The target is a bacterial AMMECR1 domain-containing protein.

Target sequence: MAIAKQTVETAVKTGGLPEVQVTSPKLKEPGAAFVTLNKHGQLRGCIGHIIAQEPLYLCVRDVARSAALEDRRFPPVSPAELPELEYEISILTPPEPVVDLNTVTVGRDGLIMADGLHRGVLLPQVPVEYSWTREEFLSHTCNKAGLPLDCWRKGGVQVSRFQALVFDEAELLKP

Starting minibinder sequence: DEAARRRAIAAAERYVQRQLRVRGRPPESARVEPDGYVVLSYRVDGRTLVAVDAPSGDFYVYDPATDQLLIAYAR

Backbone model:
Amino acid sequence: MAIAKQTVETAVKTGGLPEVQVTSPKLKEPGAAFVTLNKHGQLRGCIGHIIAQEPLYLCVRDVARSAALEDRRFPPVSPAELPELEYEISILTPPEPVVDLNTVTVGRDGLIMADGLHRGVLLPQVPVEYSWTREEFLSHTCNKAGLPLDCWRKGGVQVSRFQALVFDEAELLKP
Amino acid sequence: DEAARRRAIAAAERYVQRQLRVRGRPPESARVEPDGYVVLSYRVDGRTLVAVDAPSGDFYVYDPATDQLLIAYAR
């Protein structure tokens, strides 16, 4: 049973969360994931955890609910929309500091900027959607964090990157 | 305005309570910064986590002790 699909259907229909039974050791290990909901090939919701703190299956369940009901860019998913949803799970690599910003690769890397309470994250697909260069990607990630566009040039901001391994949920559930 | 401030804090609390499983607990601290950022802290599993609701509509939770971002919108 697909954890993300089961969770979204339960949450949309009842407001609750399903109890999920898993036997796979990988799903019980700590993991960080995004659940992406698409509808007719377009983004319908996408929320995730950046740092692995709980078993991956619980992370997937929690962020699946949030993507369907709590992504403030979109109305909550309605029951009528459920048959139209497409599900992807993206498993994040642990974020790591970027030593050389010239190695940031548009279309592969996600970015995190951090300076005190000011933090921002952009997924790898974002700069592709906007046709940004590497420098534009860096600058817009500063802006998402509420920092000056040139924050990455001046130092004093922490820059990290991560990648996303995209999995069909059925493959993650295989014994 | 005080009522708007309280509503902003309450909305952030509901979301954080669900995400961090701290239902019914007030935050350790809650404030609205001059630039409109709503900042909440919660004690969770032996650590303090900071939840931020930005004026842009962005939302995130981080651990200030490790400087790690835990939950975010990323688009």

All structures and effects on binding described here come from computational prediction, not from laboratory measurement.

The first variant combines D35N, Y62I and Y73H, and its predicted consequence for complex formation is negligible. Binder loop position 35 only grazes target H118 as either residue, and on the fourth strand isoleucine rests against target L117 and R119 as tyrosine did. In the C-terminal tail, histidine stays against target I47 and D71, while exchanging hydrogen bonds to the backbone of target E70 and R72 for one to that of C46. These similar contacts may explain the tie, and the starting sequence remains the working design.

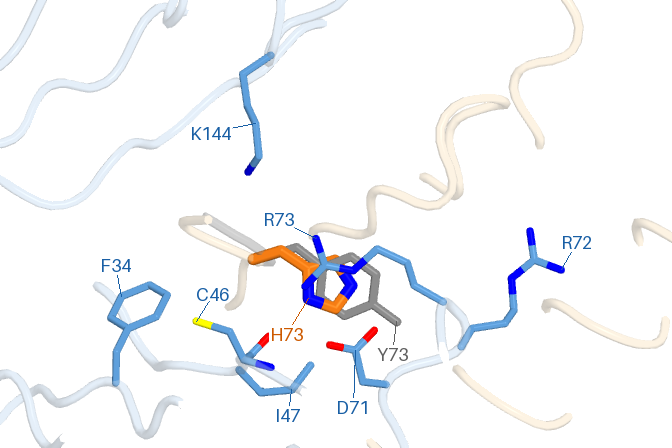
Y73H beside target C46, I47, D71 and R73, with the old side chain in gray, the new one in orange and target residues in blue. Dashes in these pictures mark polar contacts in a single prediction; the text goes by what most predictions agree on, which may be fewer bonds.

In comparison to the working design, the binder carrying Y37R, L70V and A74E shows a loss of predicted affinity. Arginine on the second strand adds hydrogen bonds to target H118 and the backbone of A145, and valine preserves the fifth strand's backbone bond to target I50. In the tail, however, A74 nestled against target F34, V121 and L123 and bonded to the L123 backbone, and glutamate loses that fit. A charge at this hydrophobic site is a plausible cause, although it is not tested alone.

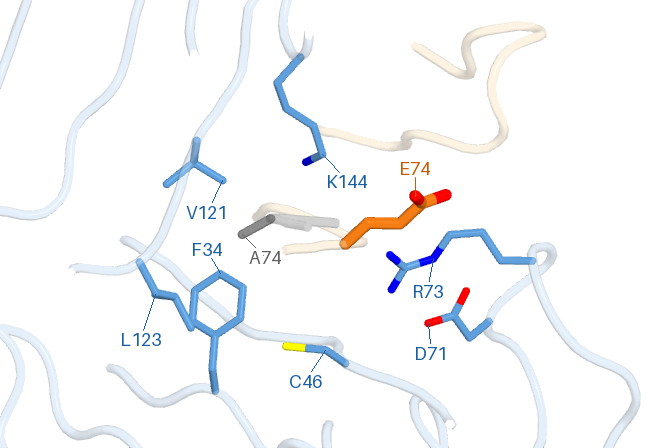
A74E near target F34, V121 and L123.

In terms of modelled binding, the combination of Y62N, L69F and A74F is a step backward. Asparagine at 62 no longer reaches target L117, and phenylalanine at 69, on the fifth strand, trades target V121 for I112. Phenylalanine at 74 gives up alanine's contacts and bonds through its backbone to target R73 instead. Since this replacement is hydrophobic and still leaves the site, size may matter there as well as polarity, though any of the mutations could contribute.

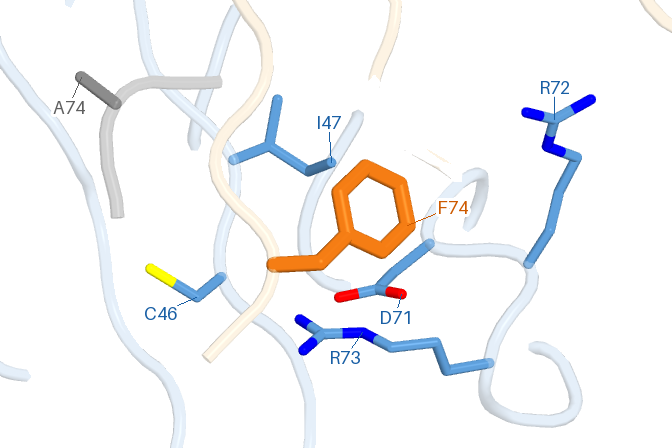
A74F near target C46, I47 and R73, with the old binder superimposed on the new pose.

For I71A alone, the computed consequence for complex formation is a loss. The binder's I71 lies on the fifth strand, between residues that hydrogen-bond to the backbone of target G48 and I50, and its side chain leans on target H49. Alanine scarcely reaches any of these. The backbone pairing appears to need a substantial side chain covering it.

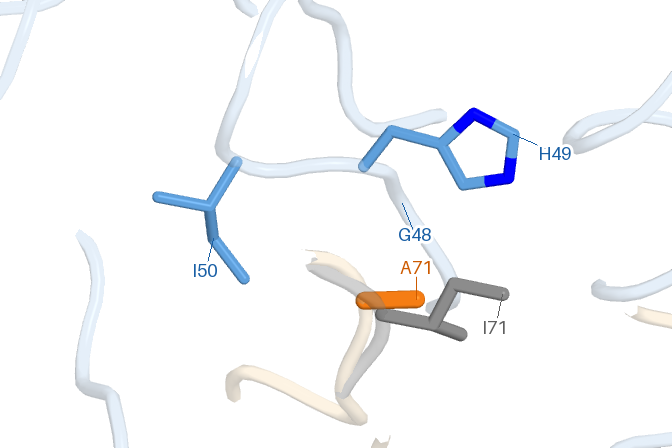
I71A opposite target G48, H49 and I50.

Compared with the working design, the binder carrying L69I shows essentially no change in predicted affinity. Both isomers lie against target I50 and R119, with isoleucine touching I112 in place of V121. One aliphatic side chain seems to serve about as well as the other, and the mutation is not retained here.

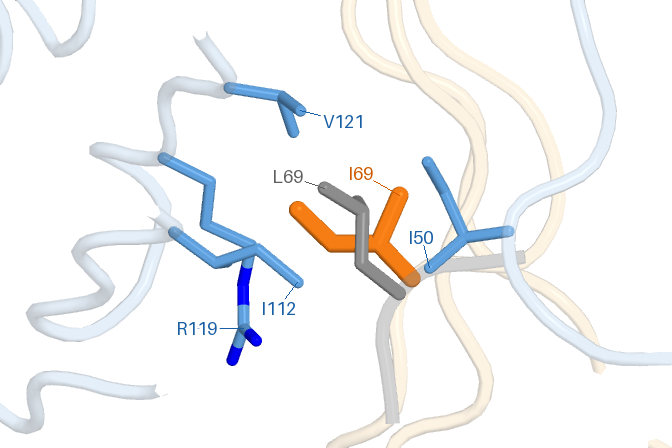
L69I among target I50, I112, R119 and V121.

In terms of predicted binding, Q19I, Y37R and L69I together are a large improvement. On the first helix, isoleucine gives up glutamine's hydrogen bonds to target S66 and E70 and makes only light contact. Where tyrosine simply lay against target H118, the long, flexible R37 also reaches L117 and hydrogen-bonds to H118 and the A145 backbone. The binder's D35 gains a bond to H118 too, while I69 keeps leucine's neighbours.

Because L69I was neutral alone, the other mutations are the likelier contributors, but neither is isolated. R37 formed the same hydrogen bonds in the weaker variant containing A74E, so a promising mutation may have been masked there. All three are carried into the new working design.

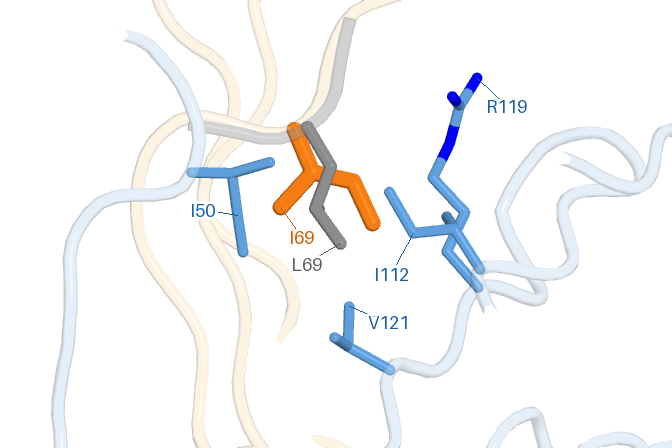
L69I in the triple variant, with target I50, I112, R119 and V121.

The mutation R21I has a large predicted consequence for complex formation: a loss. From the loop after the first helix, the binder's R21 forms a salt bridge with target D62, despite lying near the positive R65. Isoleucine cannot replace it and merely brushes target Q53. Far along the chain, the binder's A74 also loses its backbone bond to target L123, suggesting that the salt bridge helps seat the whole binder.

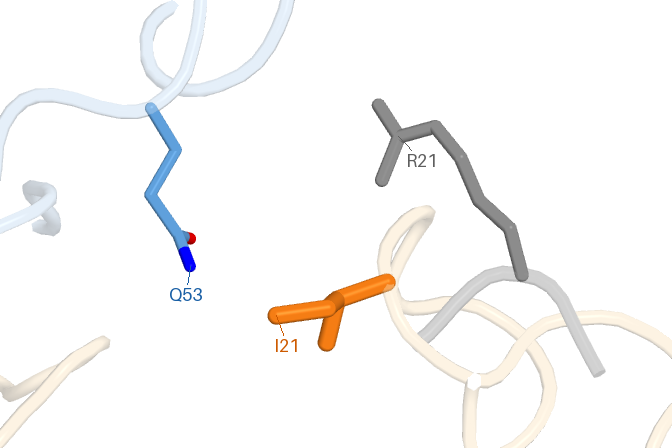
R21I near target Q53, with the old binder superimposed on the new pose.

Relative to the working design, the variant with I19L, R21E and L70M shows lower computed affinity. Leucine at 19 remains peripheral, and methionine at 70 keeps the backbone bond to target I50 and the contact with I51 while extending to Q53. Glutamate at 21 loses the bridge to target D62 and forms none with R65. The missing bridge is the likeliest explanation, in keeping with R21I.

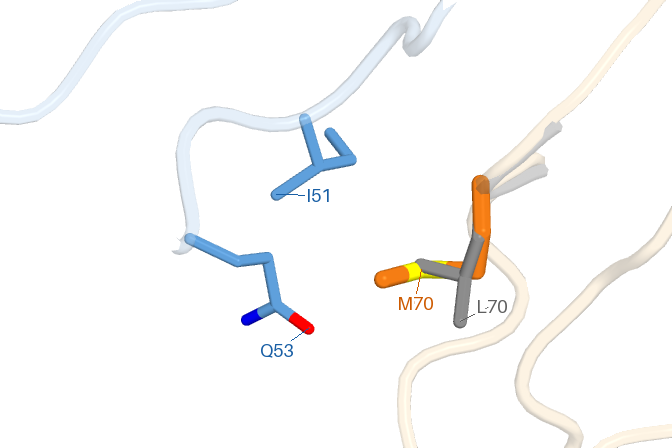
L70M beside target I51 and Q53.

For predicted binding, G57W is a step backward. The binder's G57, on the fourth strand, has little contact with the target, and tryptophan only skims target R73, N143, K144 and G146. Meanwhile, the binder's D35 and R37 lose their hydrogen bonds to target H118 and A145, respectively. The indole may disturb that nearby network without gaining a close fit of its own.

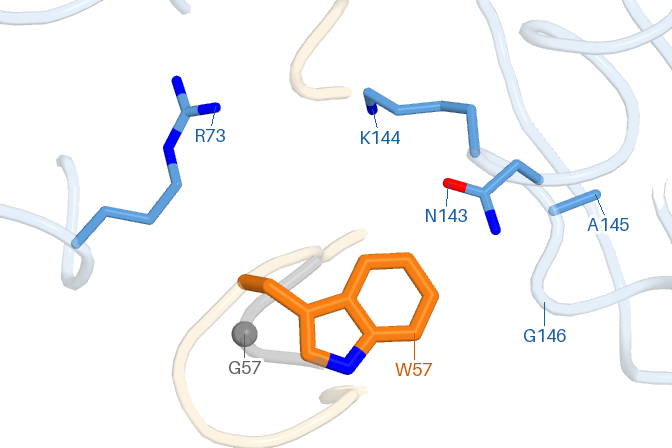
G57W near target R73, N143, K144 and G146.

With D53L, the modelled consequence for complex formation is a gain. Aspartate on the third strand formed a salt bridge with target R72, whereas leucine offers that arginine a nonpolar surface. The backbones of binder A54, G57 and D58 now hydrogen-bond to it. Arginine has both an aliphatic stem and a polar tip, and this arrangement probably suits it better than the ion pair did. D53L joins the working design.

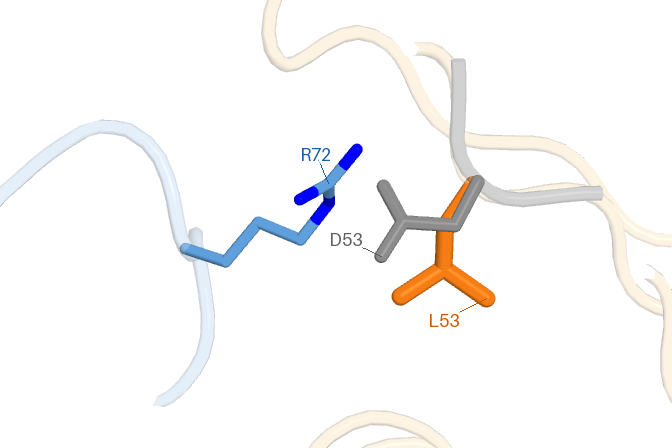
D53L next to target R72.

In comparison to this working design, the binder carrying A72V shows a large loss of predicted affinity. The binder's A72, on the fifth strand, bonds to the backbone of target G48 and points toward V121. Valine keeps these contacts and adds target F34 and I50, but binder R21 loses a salt bridge to target E70, R37 leaves target L117, and G57 loses its bond to target R72. The branched side chain may be too big for the space, so that its extra contacts reflect crowding.

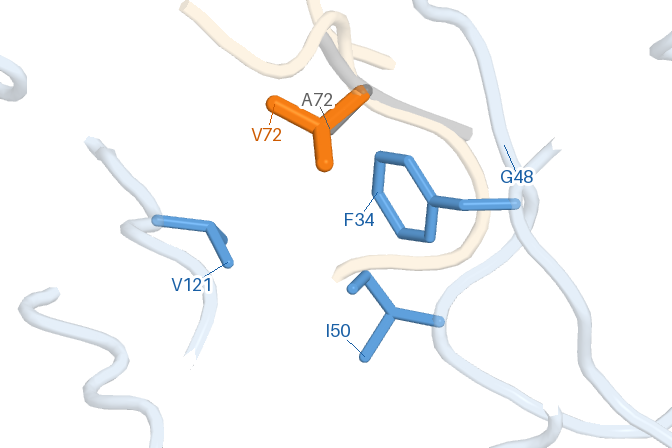
A72V among target F34, G48, I50 and V121.

In terms of computed binding, G57Y is neither a gain nor a loss. Tyrosine preserves the backbone hydrogen bond to target R72 and lays its side chain against that residue, with no evident benefit. Position 57 can therefore accept an aromatic ring, although both the ring and the background differ from the tryptophan variant. Glycine stays in the working design.

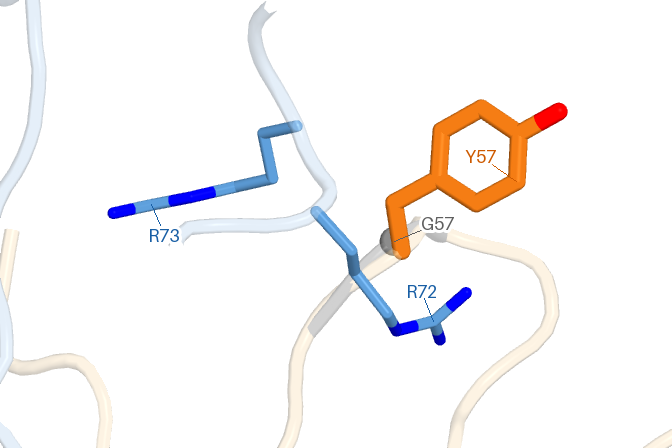
G57Y beside target R72 and R73.

When I71A is introduced into the current working design, the predicted consequence for complex formation is a large loss. Isoleucine here covers target I47 as well as H49, and alanine maintains neither contact closely. The bridge from binder R21 to target E70 also disappears. The same truncation is thus unfavorable in two backgrounds, which supports a need for hydrophobic bulk at this position.

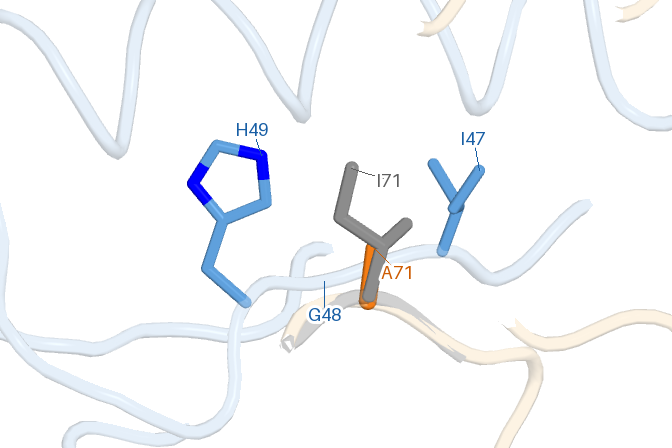
I71A opposite target I47, G48 and H49.

Against the working design, the binder carrying D67E, I69W and A72K shows a steep drop in modelled affinity. All three lie on the fifth strand, and the pose shifts. Glutamate fails to keep aspartate's salt bridge to target R119, and tryptophan leaves target I50 for L117. Lysine loses the backbone bond to target G48 and reaches toward S66 and D62, bridging to the latter while binder R21 loses its own bridges. The larger side chains probably disrupt the strand pairing, but their individual effects cannot be separated.

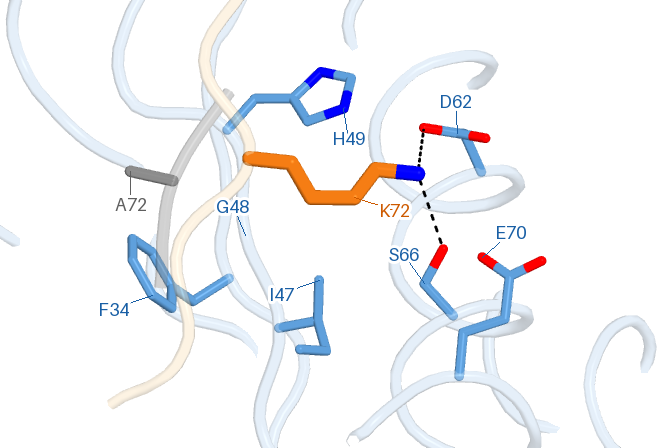
A72K with target G48, H49, D62 and S66.

As regards predicted binding, L53F is a step backward. Phenylalanine still lies against target R72, but the backbone of binder G57 no longer bonds to that arginine, and binder R21 loses its bridge to target E70. Hydrophobicity alone seems insufficient at position 53, where leucine's shape may position the target arginine better than a flat ring does.

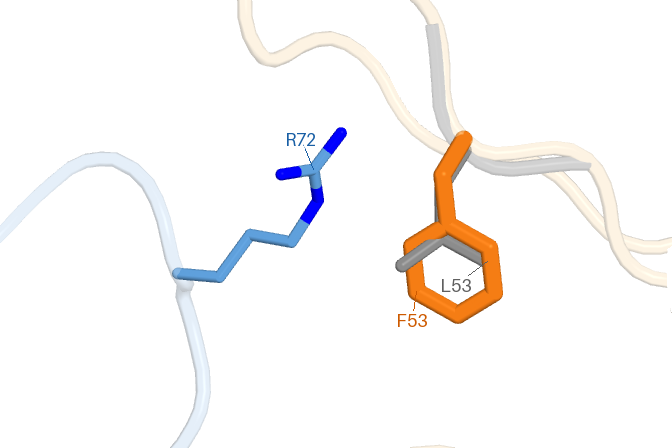
L53F next to target R72.

For R37K, A74Y and R75N together, the computed consequence for complex formation is a large loss. Lysine keeps the charge at 37 but not arginine's hydrogen bonds to target H118 and A145. Tyrosine makes broad contact, including target F34, C46 and V126, yet loses the backbone bond to L123. At the binder's terminus, R75 lay along target T36, L43, C46 and V126 and formed salt bridges with E88 and E129, all of which the short, neutral asparagine forfeits. Each mutation removes something, so the loss cannot be assigned to one.

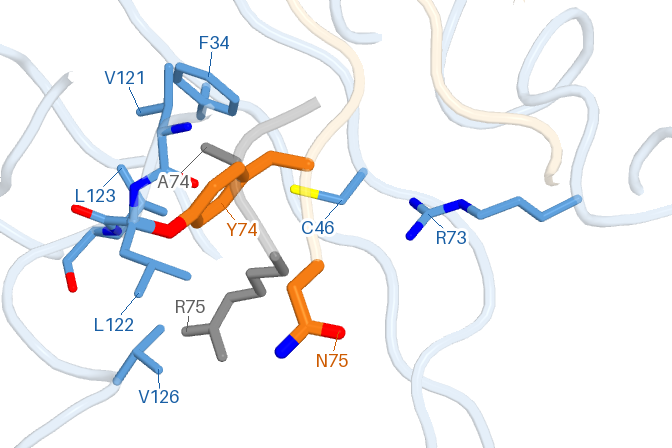
A74Y and R75N near target F34, C46, L123 and V126.

In comparison to the working design, the binder carrying R47Q shows no appreciable change in predicted affinity. This third-strand position makes only glancing contact with target Q53 as either residue, so its charge probably matters little to the interface. The working design keeps arginine.

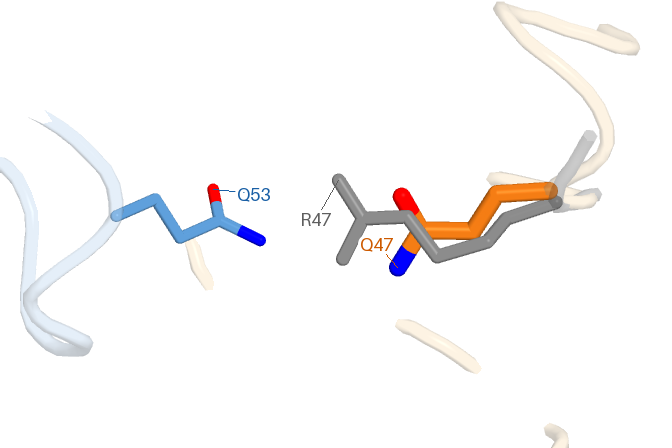
R47Q near target Q53.

In terms of predicted binding, the combination of Y15A, L53D and Y60R is a large step backward. The model cannot place this binder reliably, so only the former contacts are informative. On the first helix, Y15 lay against target E70 and R72 and bonded to the E70 backbone. L53 supported target R72, and Y60, on the fourth strand, bonded to the target L117 backbone and rested on R119. Reversing the favorable D53L while removing both rings plausibly weakens several regions at once.

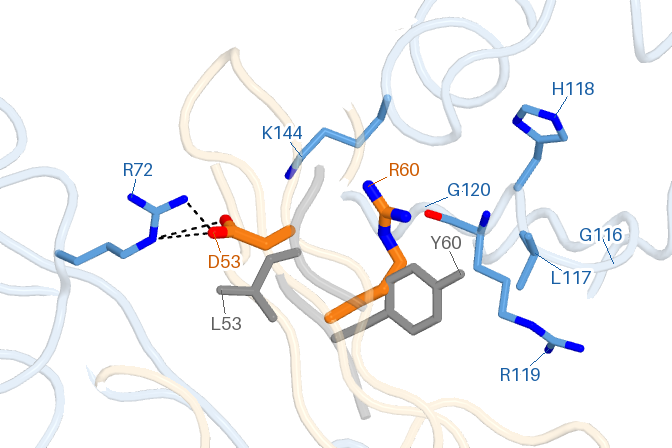
Y60R and L53D with target R72, L117, H118 and R119.

The best design overall carries Q19I, Y37R, D53L and L69I. It is predicted to bind far better than the starting design, and its interface is modelled with confidence.

Final binder sequence: DEAARRRAIAAAERYVQRILRVRGRPPESARVEPDGRVVLSYRVDGRTLVAVLAPSGDFYVYDPATDQILIAYAR

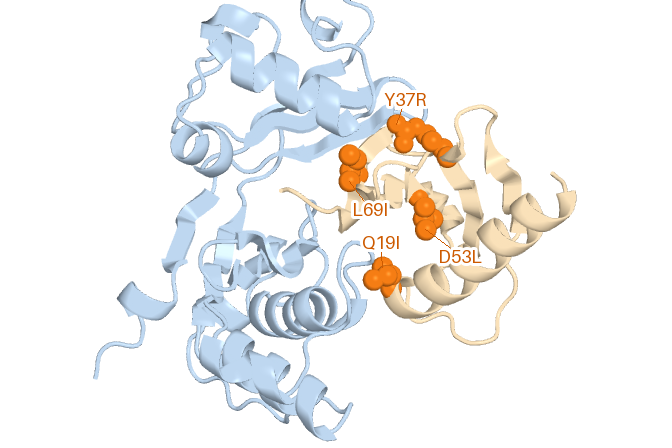
The final complex, with the target in pale blue, the binder in pale orange and side chains that differ from the start as orange spheres.

For this target, the predictions favor a binder strand that pairs through positions 70 and 72 with the backbone of target I50 and G48. Its side chains need to be matched in size: leucine or isoleucine at 69, a substantial hydrophobic residue such as isoleucine at 71, and alanine at 72, where even valine is costly. Evidence from combined mutations also favors alanine at 74, against target F34, V121 and L123, and arginine at 75, reaching target E88 and E129.

Around this strand, the predictions favor arginine at binder position 21 for target D62 and E70, and leucine at 53, where it supports target R72 while the adjoining backbone supplies hydrogen bonds. Arginine at 37, bonding to target H118 and A145, and isoleucine at 19 belong to the best design, though neither is tested alone. The same caution applies to the retained tyrosines at 15 and 60 and the aspartate at 67. Glutamine at 47 and tyrosine at 57 are tolerated without predicted benefit.

The changes to avoid, on this computed evidence, are enlarging binder position 72 and probably 74, truncating 71, removing the positive charge at 21, and placing phenylalanine at 53 or tryptophan at 57. Added contact is a poor guide here, since a larger side chain can touch more of the target while displacing interactions elsewhere.